A protein surface that runs from a helix through a short loop into a strand poses a mixed chemical problem. Its exposed backbone and polar side chains need hydrogen-bond partners to replace the water a binder displaces, while its nonpolar patches need a close fit. Here that surface belonged to a PylC N-terminal domain-containing protein, and the binder was an antibody Fv.

Target sequence: MIVLITAASTAKAYQVKGTITAGEILLGDYEELPQVMINAGKMIILPSPKSAAYIHEMLALCLDKNITVIYPLRNIEMQLLKEAQLLYDEYGININYVADGL

Starting design: VH: QVQLVQSGAEVKKPGASVKVSCKGSGYTFTDHAMHWVRQAPGQRLEWIGEIIPKYGQTYYNQKFKGRVTLTVDISASTAYMELSSLRSEDTAVYYCARLLRVSDTIAALDVWGQGTLVTVSS VL: DVVMTQSPLSLPVTPGEPASISCRSSQSLPKSDGNSPLNWYLQKPGQSPQLLIYGASNRFSGVPDRFSGSGSGTDFTLKISRVEAEDVGVYYCMQSFSHPLTFGQGTKVEIK

In silico complex, binder last:
């Protein structure tokens, strides 16, 4: 079980990471990330929520990386993924929301 | 000194509810998930569920089918487990345990409460 | 649910002798960064469980070096190189790979 936490460029991503029990954590962001972390496979580049294809690009990424749980931390990510809840459920991908998005 | 202190033993009749408390000290309560685990006499440890205090997010073992409710009082650094519609097979010691996430790949229950005996008898 | 199966369930030992406990999972617990989502606990008589080993092979703080864990995939082992009287109790493996979290049946270690 791989758990994606978004907004990896922020302190909130690390706070959320510390509270998760099950699975392996993968951090990602559509904003700029340190290249050394990407090269080490510790962070991944995410589709931008401003993309018209965001929902499908993010779904494809989840399938490619075997991600089954997402913690979207930015309000725009939460909003878009809520609209796609049924689609993600169909592929066995759970979307978990935390209070007060970024 | 990280410590989890639970409420005292309880005796209940079938069909009643019980609410066990678990007070954390010596750490930032909201930084760690709180787990609940029970052990019936002579039986293995059984995971009940967990709560993330900062967000109120819960995960439950489906074996309890909505009979368990996990809550927190952040201002009191206290977690609660309520189990309803008690049956004799719910007689067990109930533990709270703190999650420590060590890395992206490792999480463990590093600190446990002393346990709370709940006895369900007619 | 991931089923955890321990063997033996009862392990009488002579003090100073080694002990070995097996834990098997019904599905693979993938290794990442040298770690698997498998932990070992000791429950001494009348006490709460205490963490011994995390990530399959890492000793928790304060755990003596006579305790070691190994394994990957579906097959994990806890070893005690020289059993002492204070090591008696029930040993549990637990997986943290997926919900629900699940424990093995326990292995009761006692002095014979």
């Amino acid at each position: 079980m791989i758990v994606l936490i978004t907004a990896a460029s922020t302190a909130k991503a690390y706070q959320v990471k510390g509270t998760i029990t099950a699975g392996e954590i993968l951090l990602g962001d559509y904003e700029e990330l340190p290249q050394v972390m990407i090269n080490a496979g510790k962070m991944i580049i995410l589709p931008s929520p401003k993309s018209a294809a965001y929902i499908h690009e993010m779904l494809a990424l989840c399938l490619d990386k075997n991600i089954t749980v997402i913690y979207p931390l930015r309000n725009i990510e939460m909003q878009l993924l809520k609209e796609a809840q049924l689609l993600y459920d169909e592929y066995g991908i759970n979307i978990n929301y935390v209070a007060d998005g970024l | 000194q990280v410590q989890l202190v639970q409420s005292g033993a309880e005796v209940k009749k079938p069909g009643a509810s019980v609410k066990v408390s678990c007070k954390g000290s010596g750490y930032t309560f909201t930084d760690h998930a709180m787990h609940w685990v029970r052990q019936a006499p002579g039986q293995r440890l059984e995971w009940i569920g967990e709560i993330i205090p900062k967000y109120g997010q819960t995960y439950y073992n489906q074996k309890f089918k909505g009979r368990v409710t996990l809550t927190v009082d952040i201002s009191a650094s206290t977690a609660y487990m309520e189990l309803s519609s008690l049956r004799s097979e719910d007689t067990a010691v109930y533990y709270c345990a703190r999650l420590l996430r060590v890395s992206d790949t490792i999480a463990a229950l590093d600190v446990w409460g002393q346990g709370t005996l709940v006895t369900v008898s007619s | 649910d991931v089923v955890m199966t321990q063997s033996p369930l009862s392990l009488p030992v002579t003090p100073g002798e080694p002990a070995s406990i097996s834990c098997r999972s019904s599905q693979s617990l993938p290794k990442s960064d040298g770690n698997s989502p498998l932990n070992w606990y000791l429950q001494k008589p009348g006490q709460s469980p205490q963490l011994l080993i995390y990530g399959a092979s890492n000793r928790f703080s304060g755990v003596p070096d006579r305790f070691s864990g190994s394994g990957s995939g579906t097959d994990f082992t806890l070893k005690i190189s020289r059993v002492e009287a204070e090591d008696v109790g029930v040993y549990y493996c637990m997986q943290s790979f997926s919900h629900p979290l699940t424990f093995g049946q326990g292995t009761k270690v006692e002095i014979k």

All structures and binding outcomes were predicted from modelled interfaces, and none was measured. Antibody residues carry HC or LC, for heavy or light chain, and are numbered sequentially along each chain; unprefixed residues are the target's.

At the start, HC H35, HC E50 and HC L99 surrounded T21 in the target's loop. HC R101 bonded to that loop's backbone, CDR-H2 lay against the preceding helix, and the light chain met the stretch from A22 to E24. This design was the initial baseline, the best so far, from which variants were made and against which they were judged.

The first design, HC S103K+D104R, was by the model's reckoning a far weaker binder than the baseline. In CDR-H3, HC S103 had only grazed target K17, but HC D104 had formed a salt bridge with it and held I25 through packing and a backbone hydrogen bond. The variant could not be placed reliably. Adding positive charges beside a lysine probably replaced attraction with repulsion.

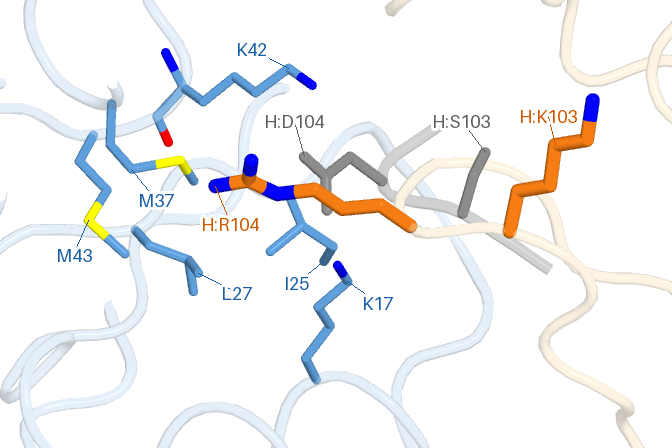
HC S103K+D104R overlaid on the earlier pose near target K17, I25 and K42, with old side chains gray, new ones orange and target residues blue. Throughout, dashed lines are the polar contacts of just the one model drawn; a bond that most other predictions lack is treated as absent in the text.

With HC L99Y + LC S32H+F97M, predicted affinity decreased. HC L99 had rested against T21, LC S32 had hydrogen-bonded to E24, and LC F97 had covered M1 while pairing backbones with G23. No dependable pose emerged, and with all these sites altered together, the loss could not be assigned to any one.

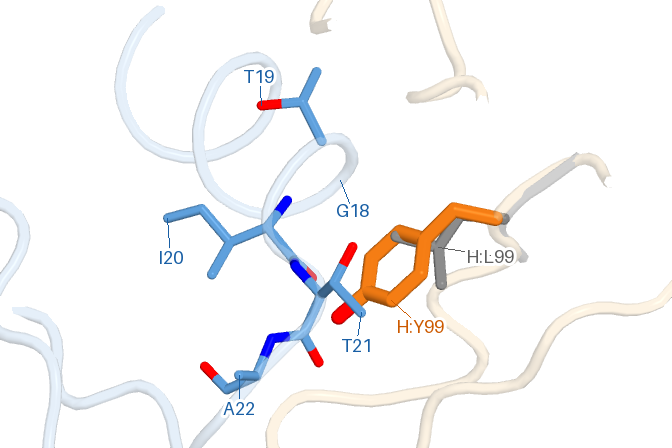
HC L99Y overlaid on the earlier pose, beside target G18 through A22.

The HC L99I substitution was computed to be about neutral for affinity. Isoleucine packed against T21 as leucine had, although HC T105 lost its contact with E24. This CDR-H3 position apparently tolerated a differently branched aliphatic side chain of the same size. The baseline kept its leucine.

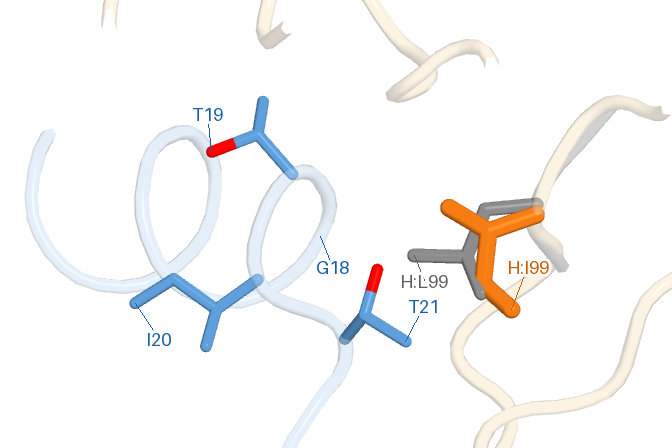
HC L99I beside target G18, T19, I20 and T21.

The model rated HC L99H+R101F a far weaker binder than the baseline. HC R101 had lain against K17, G18 and I25 while hydrogen-bonding to the backbone of I20, T21 and G23. Phenylalanine cannot donate those bonds, and histidine brought polarity where HC L99 had met T21. Either could have mattered, but there was no trustworthy structure to inspect.

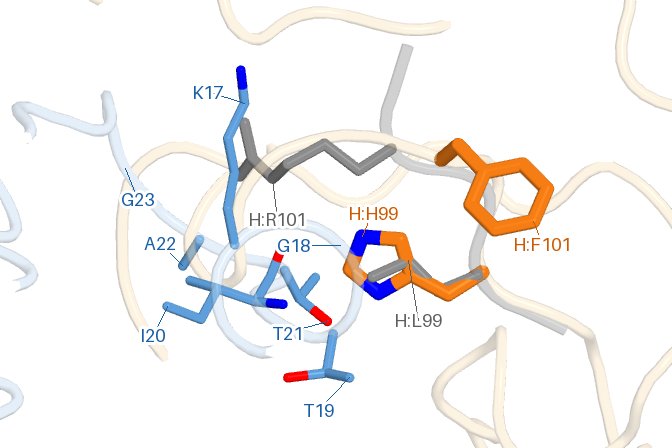
HC L99H+R101F overlaid on the earlier pose, along target K17 through G23.

For HC R101F+S103D, predicted affinity roughly matched the baseline. The antibody sat differently, however. HC F101 packed against M37, A40 and K42, away from arginine's former partners, and HC D103 made a backbone hydrogen bond with K17, which serine had only brushed. The tie seemed to reflect another way of docking more than a like-for-like replacement of arginine, and neither change was kept.

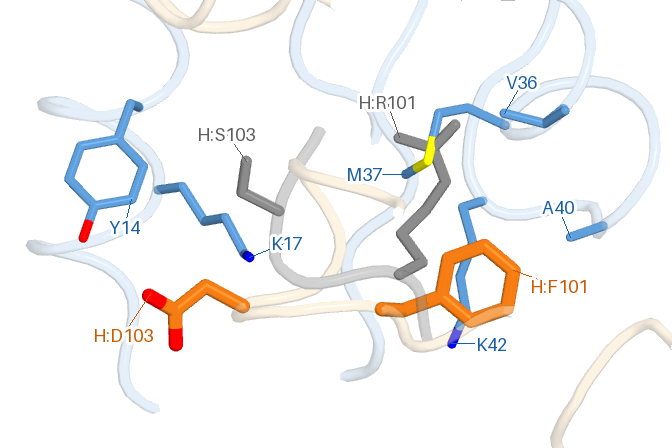
HC R101F+S103D near target K17, M37, A40 and K42, with the old binder overlaid on the new pose.

Combining HC I52L+V102Y+D104Y sharply reduced predicted affinity. HC I52 had packed against T19, while HC V102 had no consistent target contact. Tyrosine in place of HC D104 removed the charge that paired with K17, a plausible cause, although the uncertain pose and accompanying changes left that unproven.

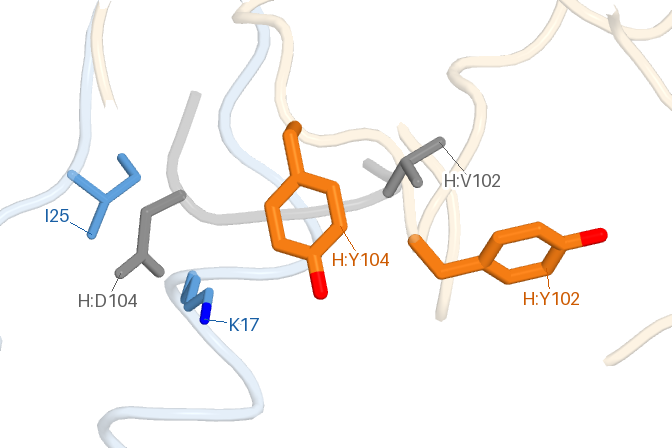
HC V102Y+D104Y overlaid on the earlier pose, near target K17 and I25.

HC L99A+R101I was, by the model's estimate, a much weaker binder. Alanine offered less surface to T21 than leucine had, and isoleucine had neither arginine's reach nor its donors for the loop backbone. That reading rested on chemistry, since the model settled on no convincing arrangement. The starting design remained the baseline.

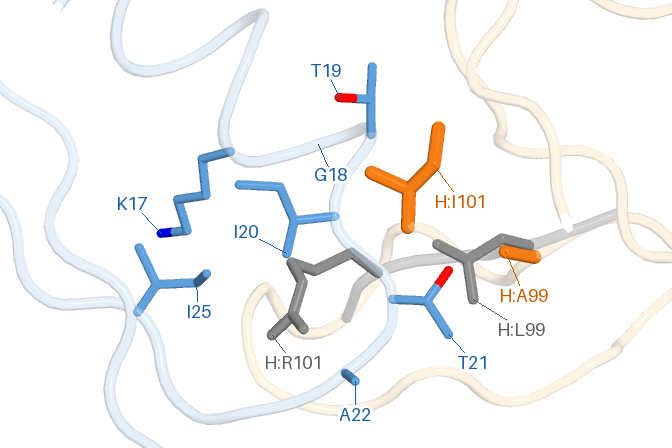
HC L99A+R101I overlaid on the earlier pose, near target K17 through A22 and I25.

With LC S96T, predicted affinity increased, and this design became the baseline. Both serine and threonine at this CDR-L3 position made a backbone-to-backbone hydrogen bond with G23, so the contacts did not explain the gain. Threonine's branched side chain may have steadied the antibody loop.

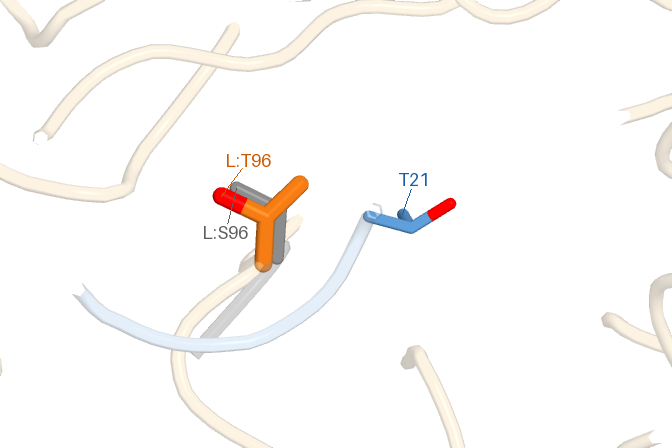
LC S96T shown with target T21.

The HC K54L substitution greatly enhanced modelled affinity and was carried forward. This CDR-H2 lysine, hydrogen-bonded to Q15 in the starting design, only skimmed it in the current baseline. Leucine packed against Q15, suggesting that a compact nonpolar group suited the helix better than a flexible charge. Nearby, HC D31 gained a hydrogen bond to Q15, and HC Y55 gained one to T19 while trading its packing against V16 for Y71.

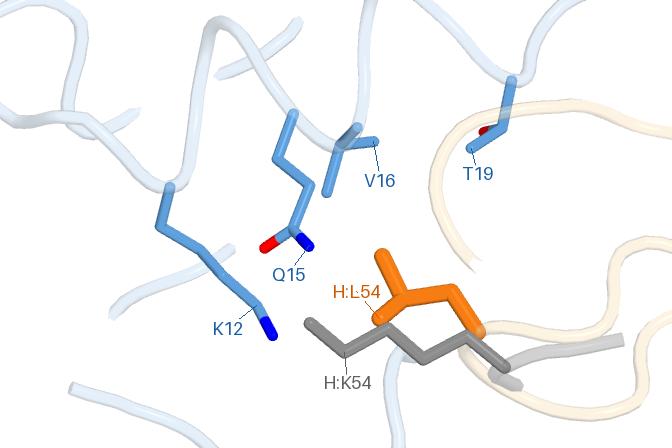
HC K54L beside target K12, Q15, V16 and T19.

The model judged HC D31K+A108L + LC K31Y a stronger binder, and the whole set entered the baseline. LC K31 had made no lasting contact, whereas tyrosine lay against G23 and E24 and hydrogen-bonded to the G23 backbone. HC D31K gave up the Q15 bond for glancing contact with G18 and T19, and HC position 108 had no steady target partner before or after. HC L99 also gained packing against T19, and LC S32 a backbone hydrogen bond with E24. The tyrosine's contacts were suggestive, but no design isolated its contribution.

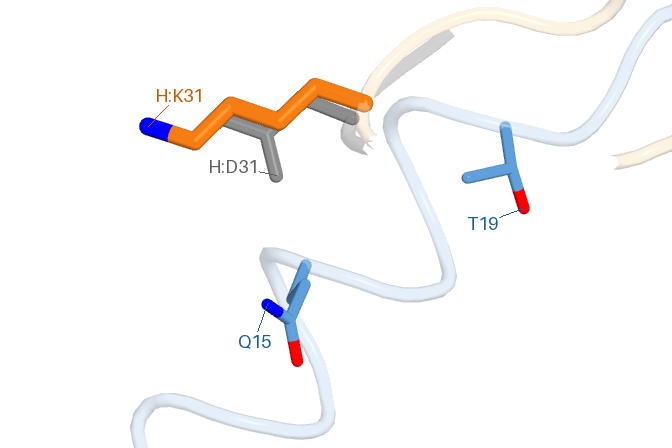
HC D31K near target Q15 and T19.

For HC Y55F, computed affinity stayed about level with the baseline. Removing the hydroxyl cost the hydrogen bond to T19, but the ring still met Y71 and V98 and now reached V16. That bond appeared dispensable, or was offset by the added packing. Tyrosine stayed in the baseline.

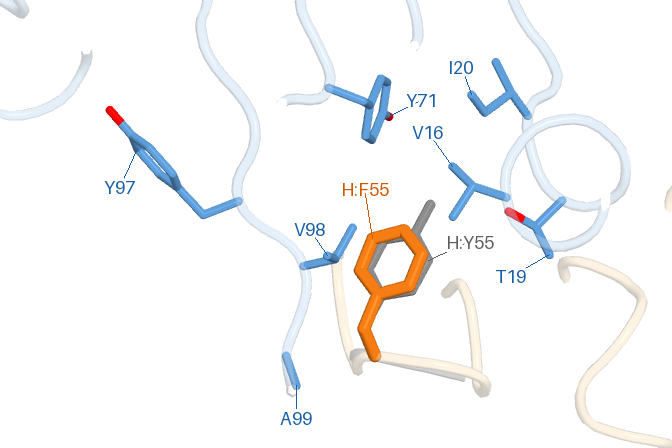
HC Y55F among target V16, T19, Y71 and V98.

The HC Y55L+L108Y pair enhanced predicted affinity, and both changes were kept. Like phenylalanine, HC L55 gave up the T19 bond and packed against V16, Y71 and V98, consistent with a largely hydrophobic patch. HC Y108, like the leucine before it, made no persistent target contact. HC L54 gained packing against T19, while HC A107 and LC L101 lost theirs against T21. The benefit could have come from leucine's fit, an indirect effect on CDR-H3, or both.

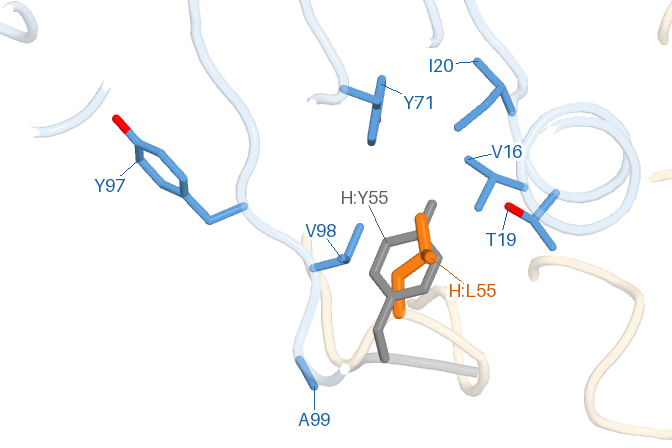
HC Y55L among target V16, T19, Y71 and V98.

By the model's reckoning, HC R101M was a far weaker binder than the baseline. Methionine still lay against K17 and G18, but lost I25 and the hydrogen bonds to the backbone of I20, T21 and G23. LC Y31 and LC T96 also lost their bonds to the backbone of E24 and G23, respectively. Made alone, this change suggested that a long side chain was insufficient in this pose without arginine's guanidinium group, which can donate to several backbone carbonyls at once.

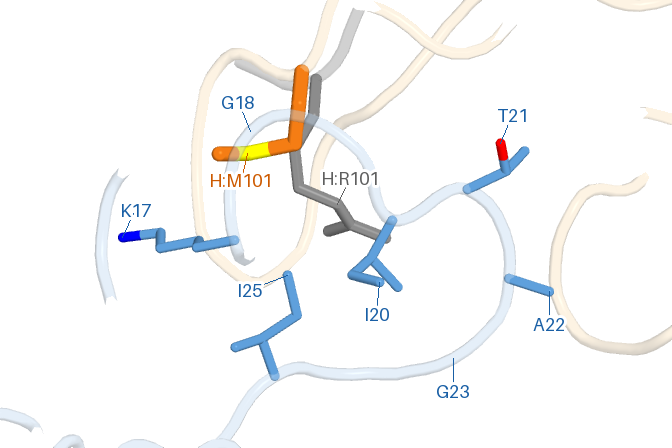
HC R101M beside target K17, G18, I20, T21, G23 and I25.

With HC Q57N, predicted affinity was essentially unchanged, and the baseline stood. Glutamine had made only slight contact with Y71 and N96, and the shorter asparagine was similarly peripheral, also brushing Y97. LC Y31 lost its bond to the E24 backbone at no evident cost.

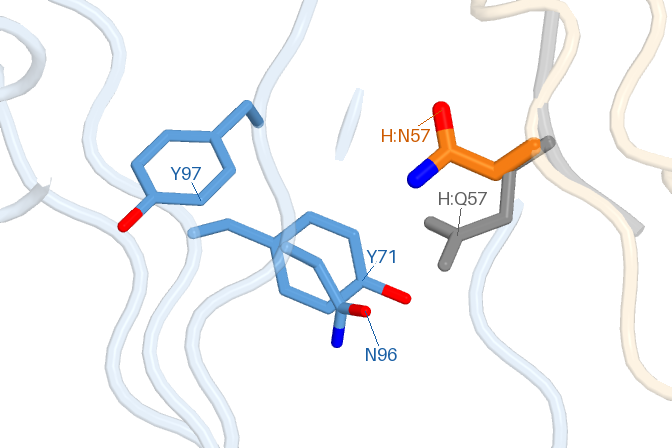
HC Q57N near target Y71, N96 and Y97.

The HC I52R substitution reduced modelled affinity and was dropped. Arginine preserved isoleucine's packing against T19 and added a hydrogen bond to Y71. However, HC L54 lost its packing against Q15 and T19, and HC L55 came away from Y71. The longer, charged residue probably disturbed its CDR-H2 neighbours more than the new bond could repay.

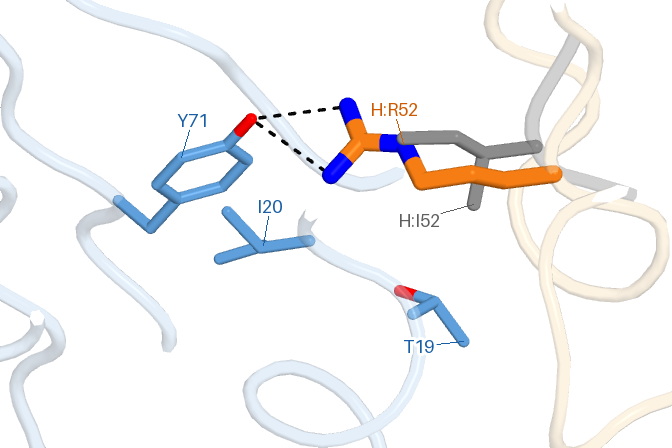
HC I52R beside target T19, I20 and Y71.

The model made HC A33S about as good a binder as the baseline. In CDR-H1, alanine had scarcely reached T19 and T21, whereas serine hydrogen-bonded to T21 and the backbone of T19. Those bonds may only have covered the cost of taking a hydroxyl out of water. Alanine was retained.

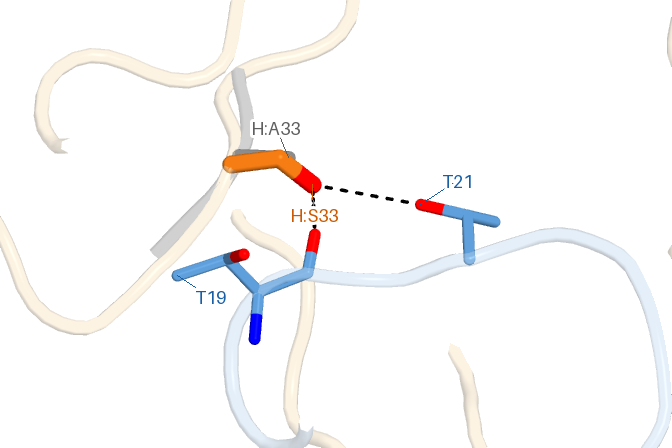
HC A33S beside target T19 and T21.

With HC R101V, predicted affinity fell steeply. Valine is short and nonpolar, so it presumably could neither span K17, G18 and I25 as arginine had nor satisfy the loop backbone. No reliable pose was available to confirm this, and arginine stayed.

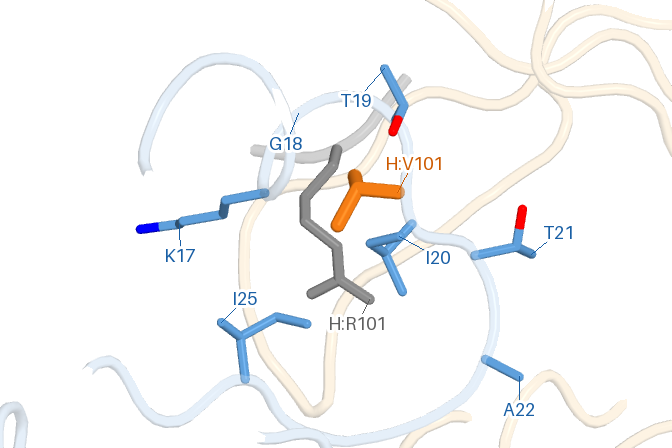
HC R101V overlaid on the earlier pose, near target K17 through A22 and I25.

The best design overall was the baseline established by HC Y55L+L108Y. Relative to the start, it carried HC D31K+K54L+Y55L+A108Y + LC K31Y+S96T. It was predicted to bind far more strongly, and its interface was modelled with confidence.

Final design: VH: QVQLVQSGAEVKKPGASVKVSCKGSGYTFTKHAMHWVRQAPGQRLEWIGEIIPLLGQTYYNQKFKGRVTLTVDISASTAYMELSSLRSEDTAVYYCARLLRVSDTIAYLDVWGQGTLVTVSS VL: DVVMTQSPLSLPVTPGEPASISCRSSQSLPYSDGNSPLNWYLQKPGQSPQLLIYGASNRFSGVPDRFSGSGSGTDFTLKISRVEAEDVGVYYCMQTFSHPLTFGQGTKVEIK

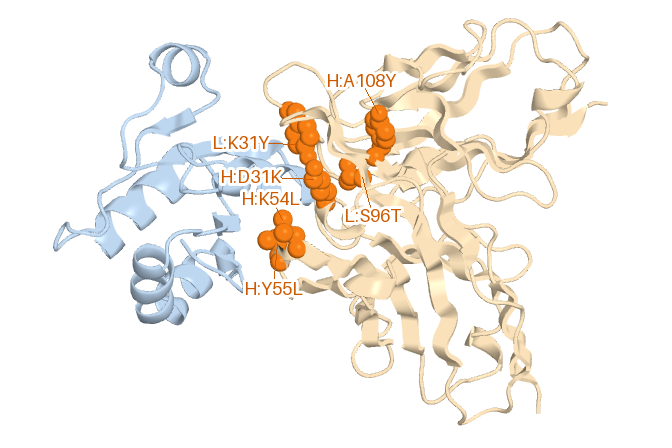
The whole final complex, with the target pale blue, the binder pale orange and side chains that differ from the start as orange spheres.

Against this target, the predictions favored a polar core with nonpolar packing beside it. In the core, arginine at HC 101 bonded to the backbone of I20, T21 and G23, and aspartate at HC 104 paired with K17 and, in the final design, K42, though it was never changed alone. HC H35 and HC E50 supplied hydrogen bonds to T21, against which either leucine or isoleucine served at HC 99.

Along the helix and the patch around Y71 and V98, the favored residues were aliphatic: isoleucine at HC 52 and leucine at HC 54 and HC 55, with the clearest gain at HC 54. HC Y59 added hydrogen bonds to Y71 and N96. Around G23 and E24, the predictions preferred threonine at LC 96 and, as part of a combined change, tyrosine at LC 31.

They argued against placing positive charge opposite K17, putting a long charged side chain at HC 52, or making HC 101 nonpolar, which broke even only with a second change and a different pose. Extra hydrogen bonds did not reliably raise predicted affinity, and were best avoided where they came at the expense of neighbouring packing.